# Designing a minibinder for a glycosyl transferase family 28 domain

The target is a glycosyl transferase family 28 C-terminal domain-containing protein from Thermodesulfobacteriota.

Target sequence: MIFVTVGEQLPFDRLVRAVDECAQKLGQEIFAQIGETEWRPKKIGYEKFLNPDEFNKKFLEADVIIAHAGMGTIITALELGKPIIVMPRKAALGEHRNDHQFATAQRFLALNYITVAFDETELVEKLEKFSGGEKFEHEIRNIDPSPLLIKTIRDFLAD

Starting binder sequence: NYEKASKIINKELQGPLGFINARTLSRIILATKDKKKKRQLIQIFVDTVKDLKKRVKKKGGKDDYDYELYEFNKDNLEEVIEESGISDFDIN

A model of the two together, with the target as the first chain:
């Protein structure tokens, strides 16, 4: 299953449309959390909003996450060892107040933690390669909290 | 001991694993039953968010990574304070 998420409130129709338009080529079940939008996908399952339990369930069921470049979404994928492809929102298109998602995407790309598609053409290309059996461009791994942080908190609580 | 823990936690929340560490600290605080220890951990988190706010202001908001780290830490802290039922923290 492919899980598509745009975060809690802001729609990201450019992302969801790109996935919806190529859905027949992907050969998998696709479910999208699409946010507050009047537009509706034609080919994929969707909901506007998911409560935290529903969101976590979709995340755990997914073989790949397709998402906006939101920090919380990226961290959840890394914590669960889920492969993720992100597309950052563009301020110039009115998708966000600023280009913070682009900076986030670049940072995690440089760490080799995520795959980034900078536009919908790249996104479709990467999805088709994944459906064709190609491996993800990034390293798939669980990312744990700092051992020093954990030890420090444990020692503090044990006093 | 509080001072040692505060220094290390503050540094780890601002380091390369800062986002995962902030979410982890939040979960541990909410699971902590000892009220004194819980309050002390929240205060450390508050102090860290204030330090991040100063970093963002010093750079005029132009470092998008520092801004995202600050916002993520602030959101986690606000959730922790709300869920803990403890309302006497100054996070501004």
């Amino acid at each position: 299953m492919i899980f598509v998420t745009v975060g809690e409130q802001l729609p990201f129709d450019r992302l969801v449309r790109a996935v919806d338009e190529c859905a027949q080529k992907l050969g998998q079940e696709i479910f999208a959390q699409i946010g507050e939008t009047e537009w509706r996908p034609k080919k994929i399952g969707y909901e506007k909003f998911l409560n935290p339990d529903e969101f976590n369930k979709k995340f755990l069921e997914a073989d790949v996450i397709i998402a906006h470049a939101g920090m919380g979404t990226i961290i959840t994928a890394l914590e669960l060892g889920k492969p993720i492809i992100v597309m950052p929102r563009k301020a110039a298109l009115g998708e966000h107040r600023n280009d913070h998602q682009f900076a986030t995407a670049q940072r995690f790309l440089a760490l080799n933690y995520i795959t980034v598609a900078f536009d919908e053409t790249e996104l479709v290309e990467k999805l088709e390669k994944f459906s064709g059996g190609e491996k993800f461009e990034h390293e798939i791994r669980n990312i744990d909290p700092s051992p020093l942080l954990i030890k420090t908190i444990r020692d503090f609580l044990a006093d | 001991n509080y001072e040692k823990a505060s220094k290390i936690i503050n540094k780890e929340l601002q380091g390369p694993l800062g986002f995962i560490n902030a979410r982890t600290l939040s979960r541990i605080i909410l699971a902590t039953k000892d009220k004194k220890k819980k309050r002390q951990l929240i205060q450390i988190f508050v102090d860290t968010v204030k330090d991040l706010k100063k970093r963002v202001k010093k750079k005029g908001g132009k470092d998008d990574y520092d801004y995202e780290l600050y916002e993520f830490n602030k959101d986690n802290l606000e959730e922790v304070i709300e869920e803990s039922g403890i309302s006497d923290f100054d996070i501004n």

Every structure and every change in binding described here is predicted, not measured.

## Helix 2 and its neighbours

The first step changes the binder's Asn21 to Leu and Lys37 to Arg, and predicted affinity falls. In helix 2, Asn21 hydrogen-bonds to the backbone of target Ser146, whereas leucine can only rest against that stretch. In helix 3, Arg37 stays against target Phe156 and Leu157, but its backbone hydrogen bond moves from Phe156 to Asp159. Either change could be responsible. The starting design remains the reference, the best design so far, on which each step is built.

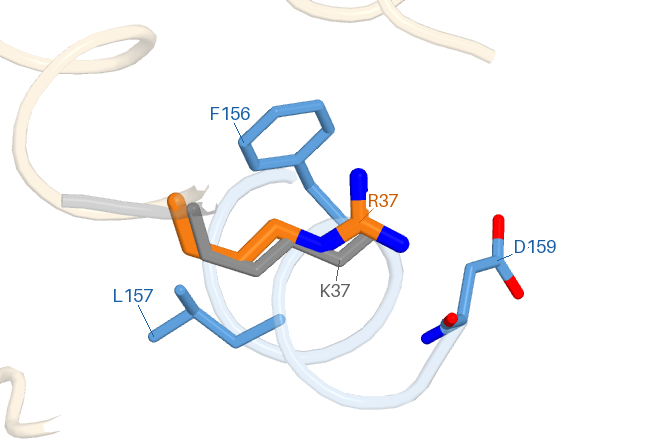
Lys37 to Arg beside target Phe156, Leu157 and Asp159, with the old side chain gray, the new one orange and target residues blue. These views use one predicted model apiece and draw its polar contacts as dashes; the text counts only contacts that most of the models share.

For Tyr2 to His, Arg23 to Leu and Tyr65 to Val, the predicted binding outlook is negative. Arg23, in helix 2, hydrogen-bonds to target Thr76 and the backbone of Gly72, and forms a salt bridge with Glu79. Leucine keeps only the nonpolar contact with target Ile75. His2 and Val65 retain their partners, target Phe156 and Arg107, so the lost polar network is a plausible cause, though not an isolated one. The reference stands.

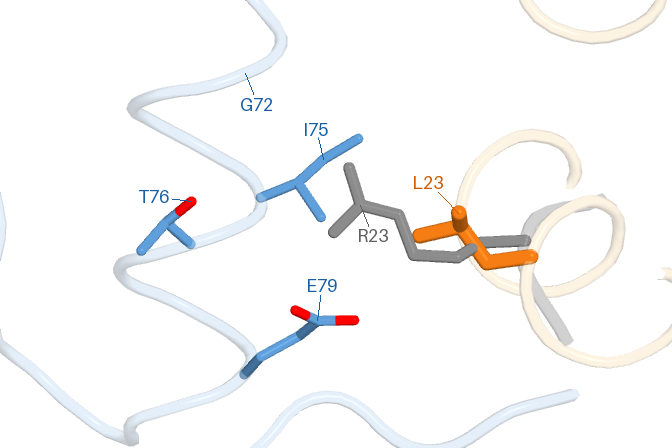
Arg23 to Leu, with target Gly72, Ile75, Thr76 and Glu79.

With Ile20 to Glu and Tyr65 to Glu, the modelled association seems to deteriorate sharply. Ile20, in helix 2, lies against target Ile75, Ile143 and Pro145, and glutamate reaches only Ile143. In helix 4, Glu65 replaces the ring's contact with target Arg107 by a salt bridge. That new pairing is evidently not enough to rescue the design, and both changes are dropped.

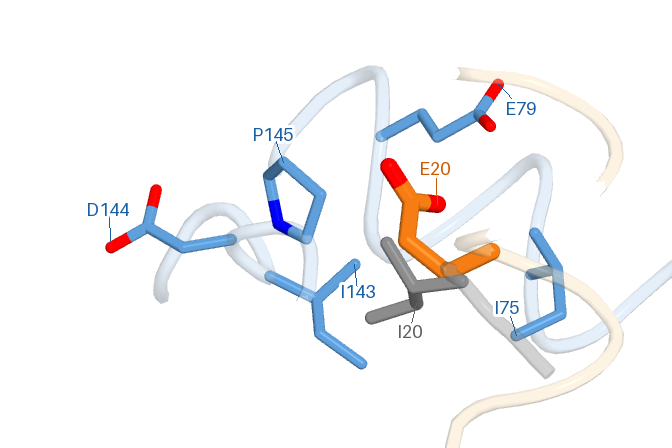
Ile20 to Glu among target Ile75, Glu79, Ile143, Asp144 and Pro145.

Leu25 to Phe is predicted to leave binding about unchanged. This helix 2 leucine only grazes target Ile153, and the larger ring makes fuller contact. Extra nonpolar contact here seems to buy little, so the reference keeps leucine.

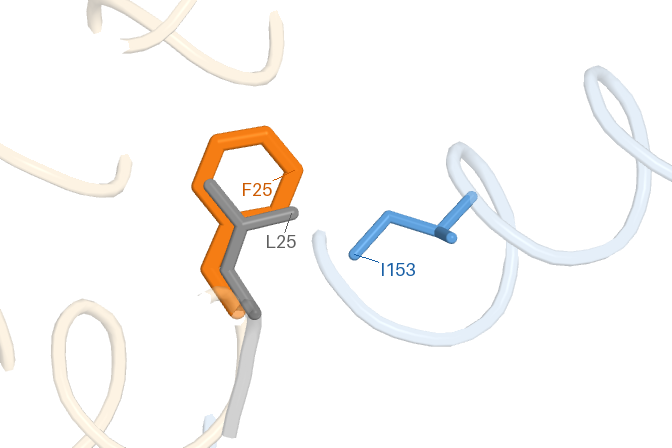
Leu25 to Phe next to target Ile153.

## Helix 4 and the contacts of helix 2

After Asn21 to Ala and Glu68 to Ala, the binder is expected to gain affinity over the reference. Both changes remove hydrogen bonds, Asn21's to target Ser146 and, in helix 4, Glu68's to target His100. The alanines hardly reach the target, but binder Ile20 now meets target Glu79, and binder Thr24 meets target Leu149. Smaller side chains may let the helices settle better, and a polar group must pay to shed water before it can bond. The pair shares the credit and enters the new reference.

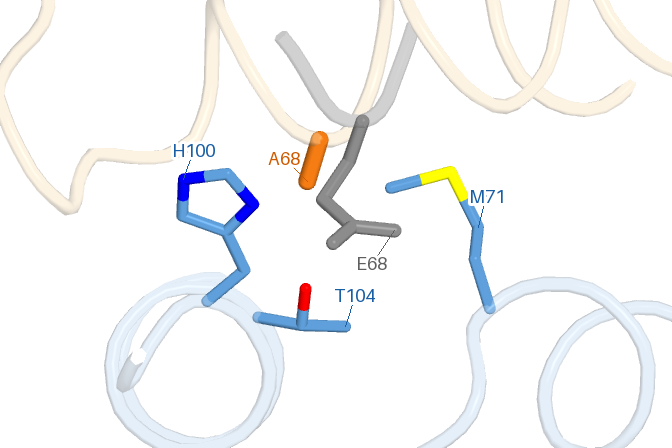
Glu68 to Ala near target Met71, His100 and Thr104.

With Tyr67 to Ser, predicted affinity rises. Either residue at this helix 4 position touches target His100, but with serine, Asp63 in the binder's preceding loop also reaches target Asn98. Removing the bulky ring may let the two loops fit together more closely. Ser67 joins the reference.

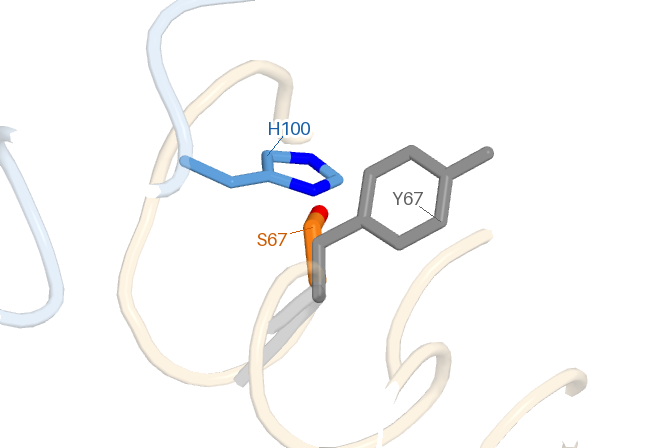
Tyr67 to Ser beside target His100.

For Ile20 to Glu on its own, the computed outlook is strongly negative. In the current reference, Ile20 sits against target Glu79, Asp144 and Pro145. Glutamate touches target Ile143 and Pro145 instead, and binder Asp63 loses its contacts with target Asn98 and Asp99. A carboxylate probably suits this site badly because its neighbours are either nonpolar or acidic themselves. This change alone could account for the earlier loss when it was paired with Glu65. Ile20 stays.

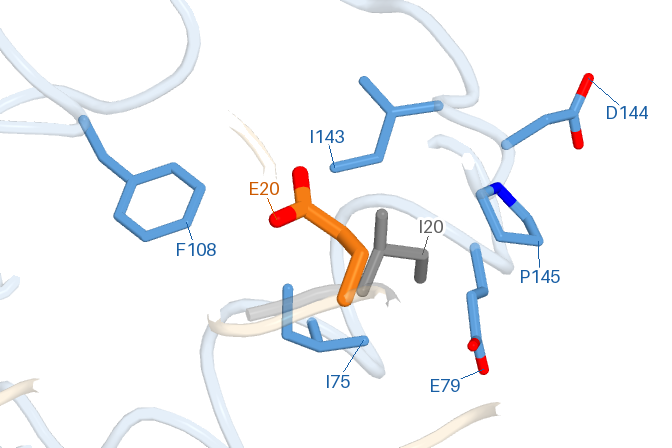
Ile20 to Glu amid target Ile75, Glu79, Phe108, Ile143, Asp144 and Pro145.

## Helices 3 and 4 away from the target

With Leu52 to Ile, Asn76 to Leu and Glu78 to Leu, the modelled association seems to improve. Position 52 is in helix 3 and the others are in helix 4. None has a lasting contact with the target before or after, so contacts do not explain the gain. An effect on the binder's own fold is possible. All three changes pass into the reference.

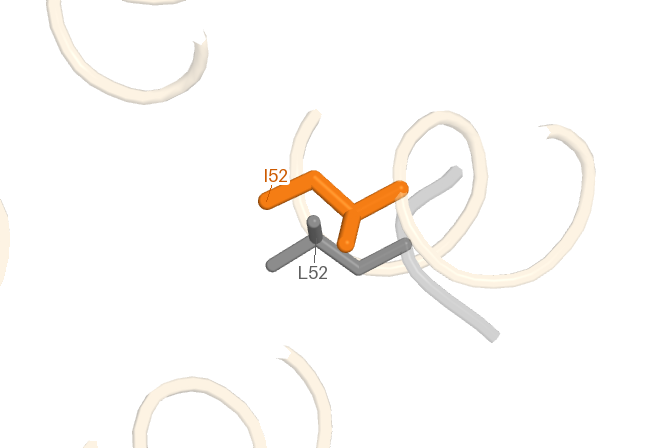
Leu52 to Ile, with no target residue near enough to draw.

## Helix 1 and the target's Ser146

Together, Glu12 to Lys, Leu41 to Arg and Ala68 to Lys are predicted to weaken binding greatly. In the reference, Glu12 of helix 1 hydrogen-bonds to target Ser146, Leu41 of helix 3 lies on target Phe156, and Ala68 touches target His100. The variant cannot be placed reliably on the target, so its contacts are unknown. Long, positive side chains arrive at three separate patches, and none can be singled out. The reference is unchanged.

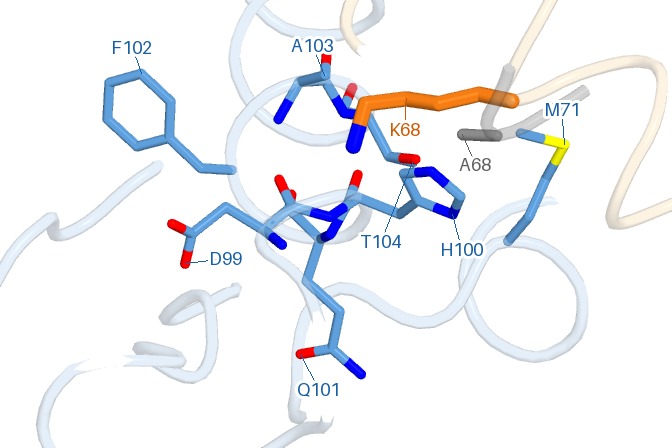
Ala68 to Lys, overlaid on the earlier design's pose, near target Met71, Asp99, His100, Ala103 and Thr104.

After Ile9 to Leu and Glu12 to Pro, the binder is expected to lose much affinity relative to the reference. Ile9, in helix 1, normally meets target Ile153, but again the modelled position of the binder is too uncertain to read. Proline cannot make Glu12's side-chain hydrogen bond and tends to disrupt helices, which makes it the likelier culprit. Neither change is kept.

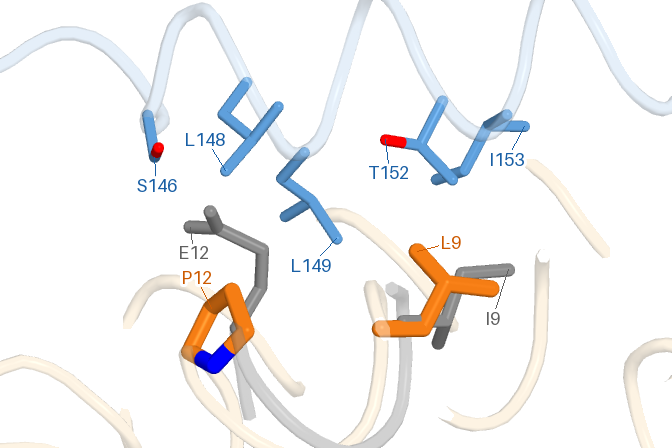
Ile9 to Leu and Glu12 to Pro, facing target Ser146, Leu148, Leu149, Thr152 and Ile153.

With Glu12 to Arg alone, predicted affinity falls. Arginine lies along target Leu148 and Leu149 but makes no hydrogen bond to Ser146, and binder Ile20 slips away from target Asp144. The site appears to favor an acceptor for the serine, which lysine and proline cannot supply either. Glu12 remains.

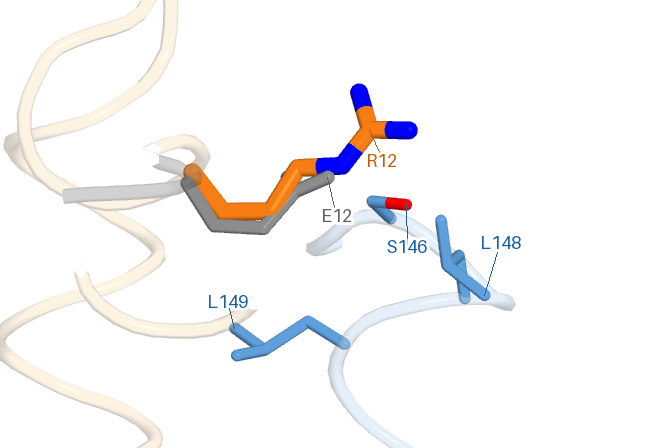
Glu12 to Arg, with target Ser146, Leu148 and Leu149.

## Around the target's His100 and C-terminal helix

For Ile28 to Tyr, Asp63 to Tyr and Tyr65 to Glu, the predicted outlook is strongly negative. Tyr28, in helix 2, keeps the contact with target Ile153 and adds a hydrogen bond to Arg154. Tyr63 gives up the aspartate's contact with target Asn98 and its hydrogen bond to the backbone of Asp99, though it also removes a close pairing of like charges. Glu65 stays by target Arg107 but loses Met71. Binder Arg23 also loses its bond to target Thr76. The cause cannot be assigned, and the reference holds.

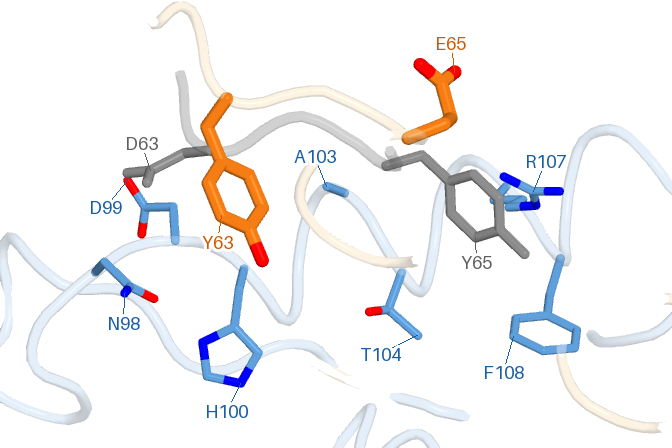
Asp63 to Tyr and Tyr65 to Glu near target Asn98, Asp99, His100, Ala103 and Arg107.

With Lys37 to Glu, Leu41 to Phe and Ala68 to Val, the modelled association seems to deteriorate. Lys37 donates hydrogen bonds to the backbone of target Phe156 and Asp159, near the end of a helix, where positive charge is generally welcome. Glutamate loses these and puts its negative charge beside Asp159. Phe41 spreads from target Phe156 onto Ile153 and Leu157, and Val68 adds target Met71, while binder Ile9 and Ser67 lose their contacts. Charge reversal and crowding are both plausible causes. All three changes are discarded.

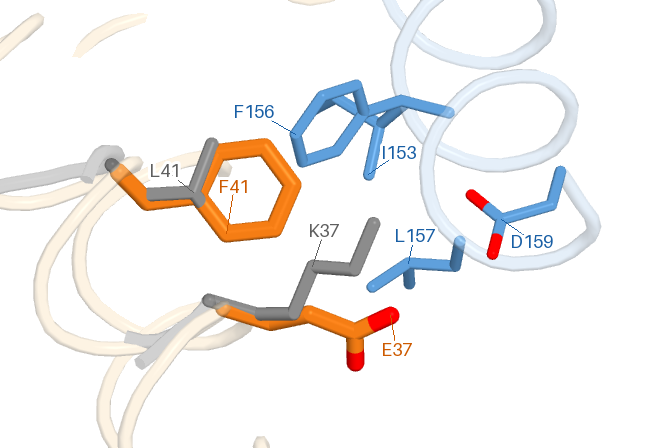
Lys37 to Glu and Leu41 to Phe, with target Ile153, Phe156, Leu157 and Asp159.

Ala21 to Asn, Thr24 to Ser and Ser67 to Tyr are together predicted to weaken binding. Asn21 recovers its hydrogen bond to target Ser146. Ser24, lacking threonine's methyl group, keeps target Pro145 but loses Leu149. Tyr67 still touches target His100, while binder Asp63 parts from target Asp99 and His100. The restored hydrogen bond does not yield a net gain, and the reference stays.

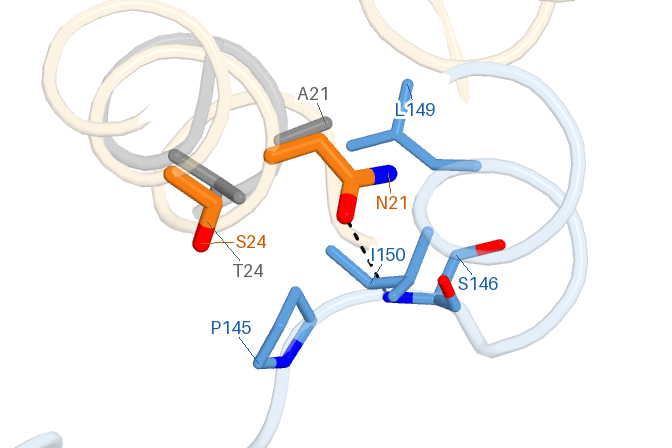
Thr24 to Ser and Ala21 to Asn beside target Pro145, Ser146, Leu149 and Ile150.

After Thr32 to Val, Gln40 to Glu and Asp51 to Ser, the binder is expected to roughly match the reference in affinity. Val32, in a loop, meets target Leu157 more fully than threonine does. In helix 3, Glu40 lies on target Phe156 as glutamine did, and position 51 stays clear of the target. Binder Ile9 loses target Ile153. These positions look tolerant, unless their effects cancel, and the changes are not adopted.

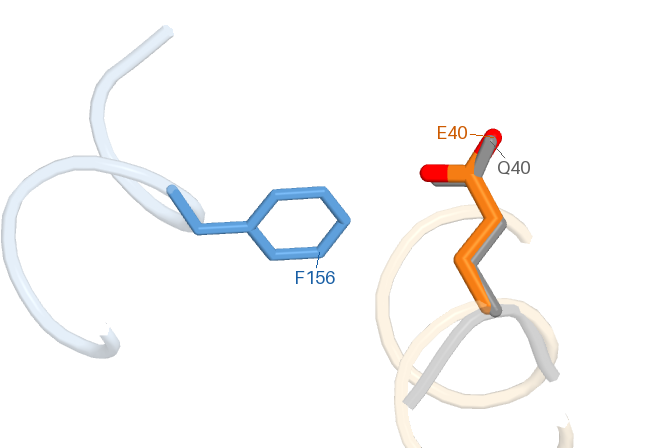
Gln40 to Glu against target Phe156.

With Ser67 to Tyr alone, predicted affinity falls. The ring touches target His100 as serine does, but binder Asp63 loses that histidine, while binder Lys62 gains a backbone hydrogen bond to it. This mirrors the earlier gain from serine and supports the inference that bulk here displaces the neighbouring loop. Ser67 is retained.

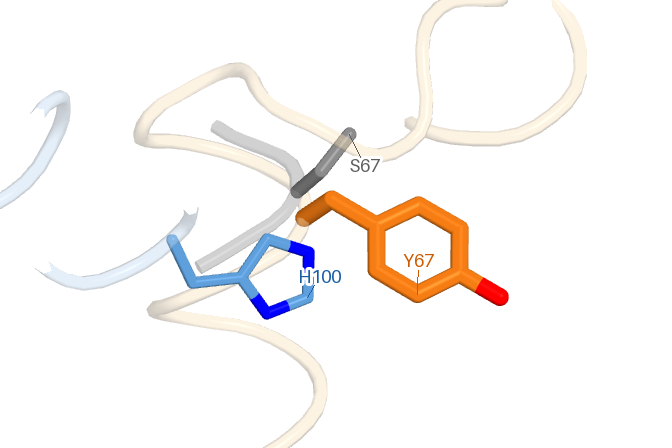
Ser67 to Tyr next to target His100.

## Charged residues of the target

For Tyr65 to Glu and Glu71 to Val, the computed outlook is strongly negative. Glu65 forms a salt bridge with target Arg107 but gives up Met71. Further along helix 4, Glu71 has a salt bridge to target Arg97 and a hydrogen bond to His100, and valine can make neither. Every design carrying Glu65 fares much worse, but always alongside other changes, so its own cost is uncertain. The reference keeps Tyr65 and Glu71.

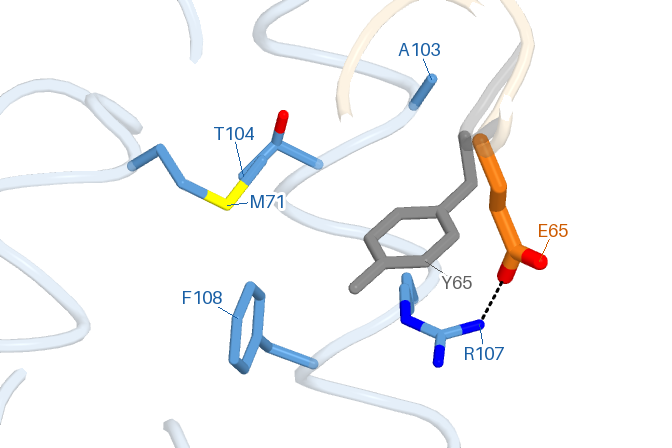
Tyr65 to Glu among target Met71, Ala103, Thr104, Arg107 and Phe108.

With Arg27 to His, the modelled association seems to hold. Arg27, in helix 2, forms a salt bridge with target Glu79, while histidine makes no lasting contact. The bridge appears dispensable, perhaps because binder Arg23 also pairs with Glu79. With no clear gain, the reference keeps arginine.

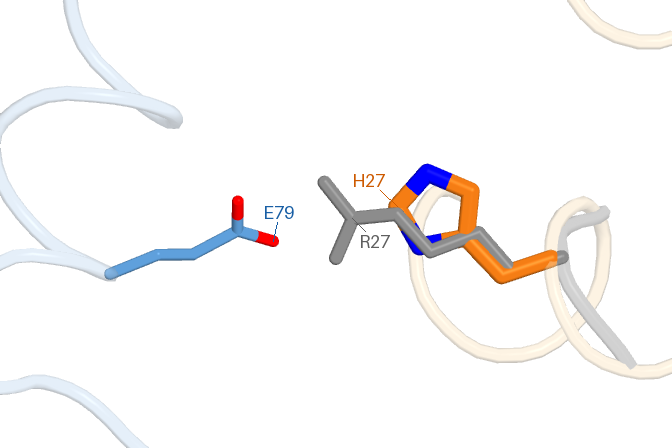
Arg27 to His near target Glu79.

## What this target wants from a binder

The best design carries Asn21 to Ala, Leu52 to Ile, Tyr67 to Ser, Glu68 to Ala, Asn76 to Leu and Glu78 to Leu. Its modelled interface is confident, and it is predicted to bind far better than the starting design.

Its sequence: NYEKASKIINKELQGPLGFIAARTLSRIILATKDKKKKRQLIQIFVDTVKDIKKRVKKKGGKDDYDSALYEFNKDLLLEVIEESGISDFDIN

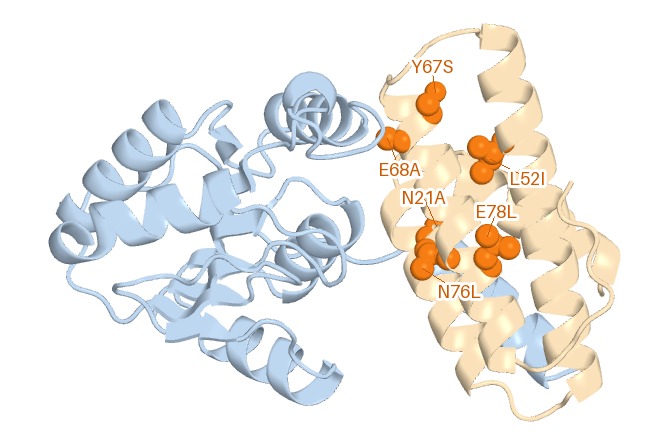
The whole complex, with the target pale blue, the binder pale orange and side chains that differ from the start as orange spheres.

The predictions favor a broad nonpolar contact with a few well-placed polar groups. Binder Tyr2, Ala5, Ile8, Ile9, Ile28 and Leu41 cover the target helix running from Leu148 to Phe156. Binder Phe19, Tyr65, Leu69 and Phe72 cover the patch around target Met71, Ile75 and Phe108. Many of these were never varied, so their role is inferred from the structure.

Single changes give the firmest preferences: nonpolar isoleucine at binder position 20 by target Pro145, glutamate at 12 to accept a hydrogen bond from target Ser146, and a small residue at 67 beside target His100. Grouped changes suggest, less firmly, keeping Arg23 for target Thr76 and Glu79, Lys37 for the end of the target's helix, Glu71 for target Arg97 and His100, and an aromatic ring at 65. They also favor alanine at 21 and 68 and the nonpolar trio at 52, 76 and 78. Positions 25 and 27 appear more forgiving.

The predictions argue against an acid at binder position 20, a basic residue or proline at 12, a bulky ring at 67 and, tentatively, glutamate at 37 or 65. They give no reason to add hydrogen bonds or salt bridges at the expense of a close fit.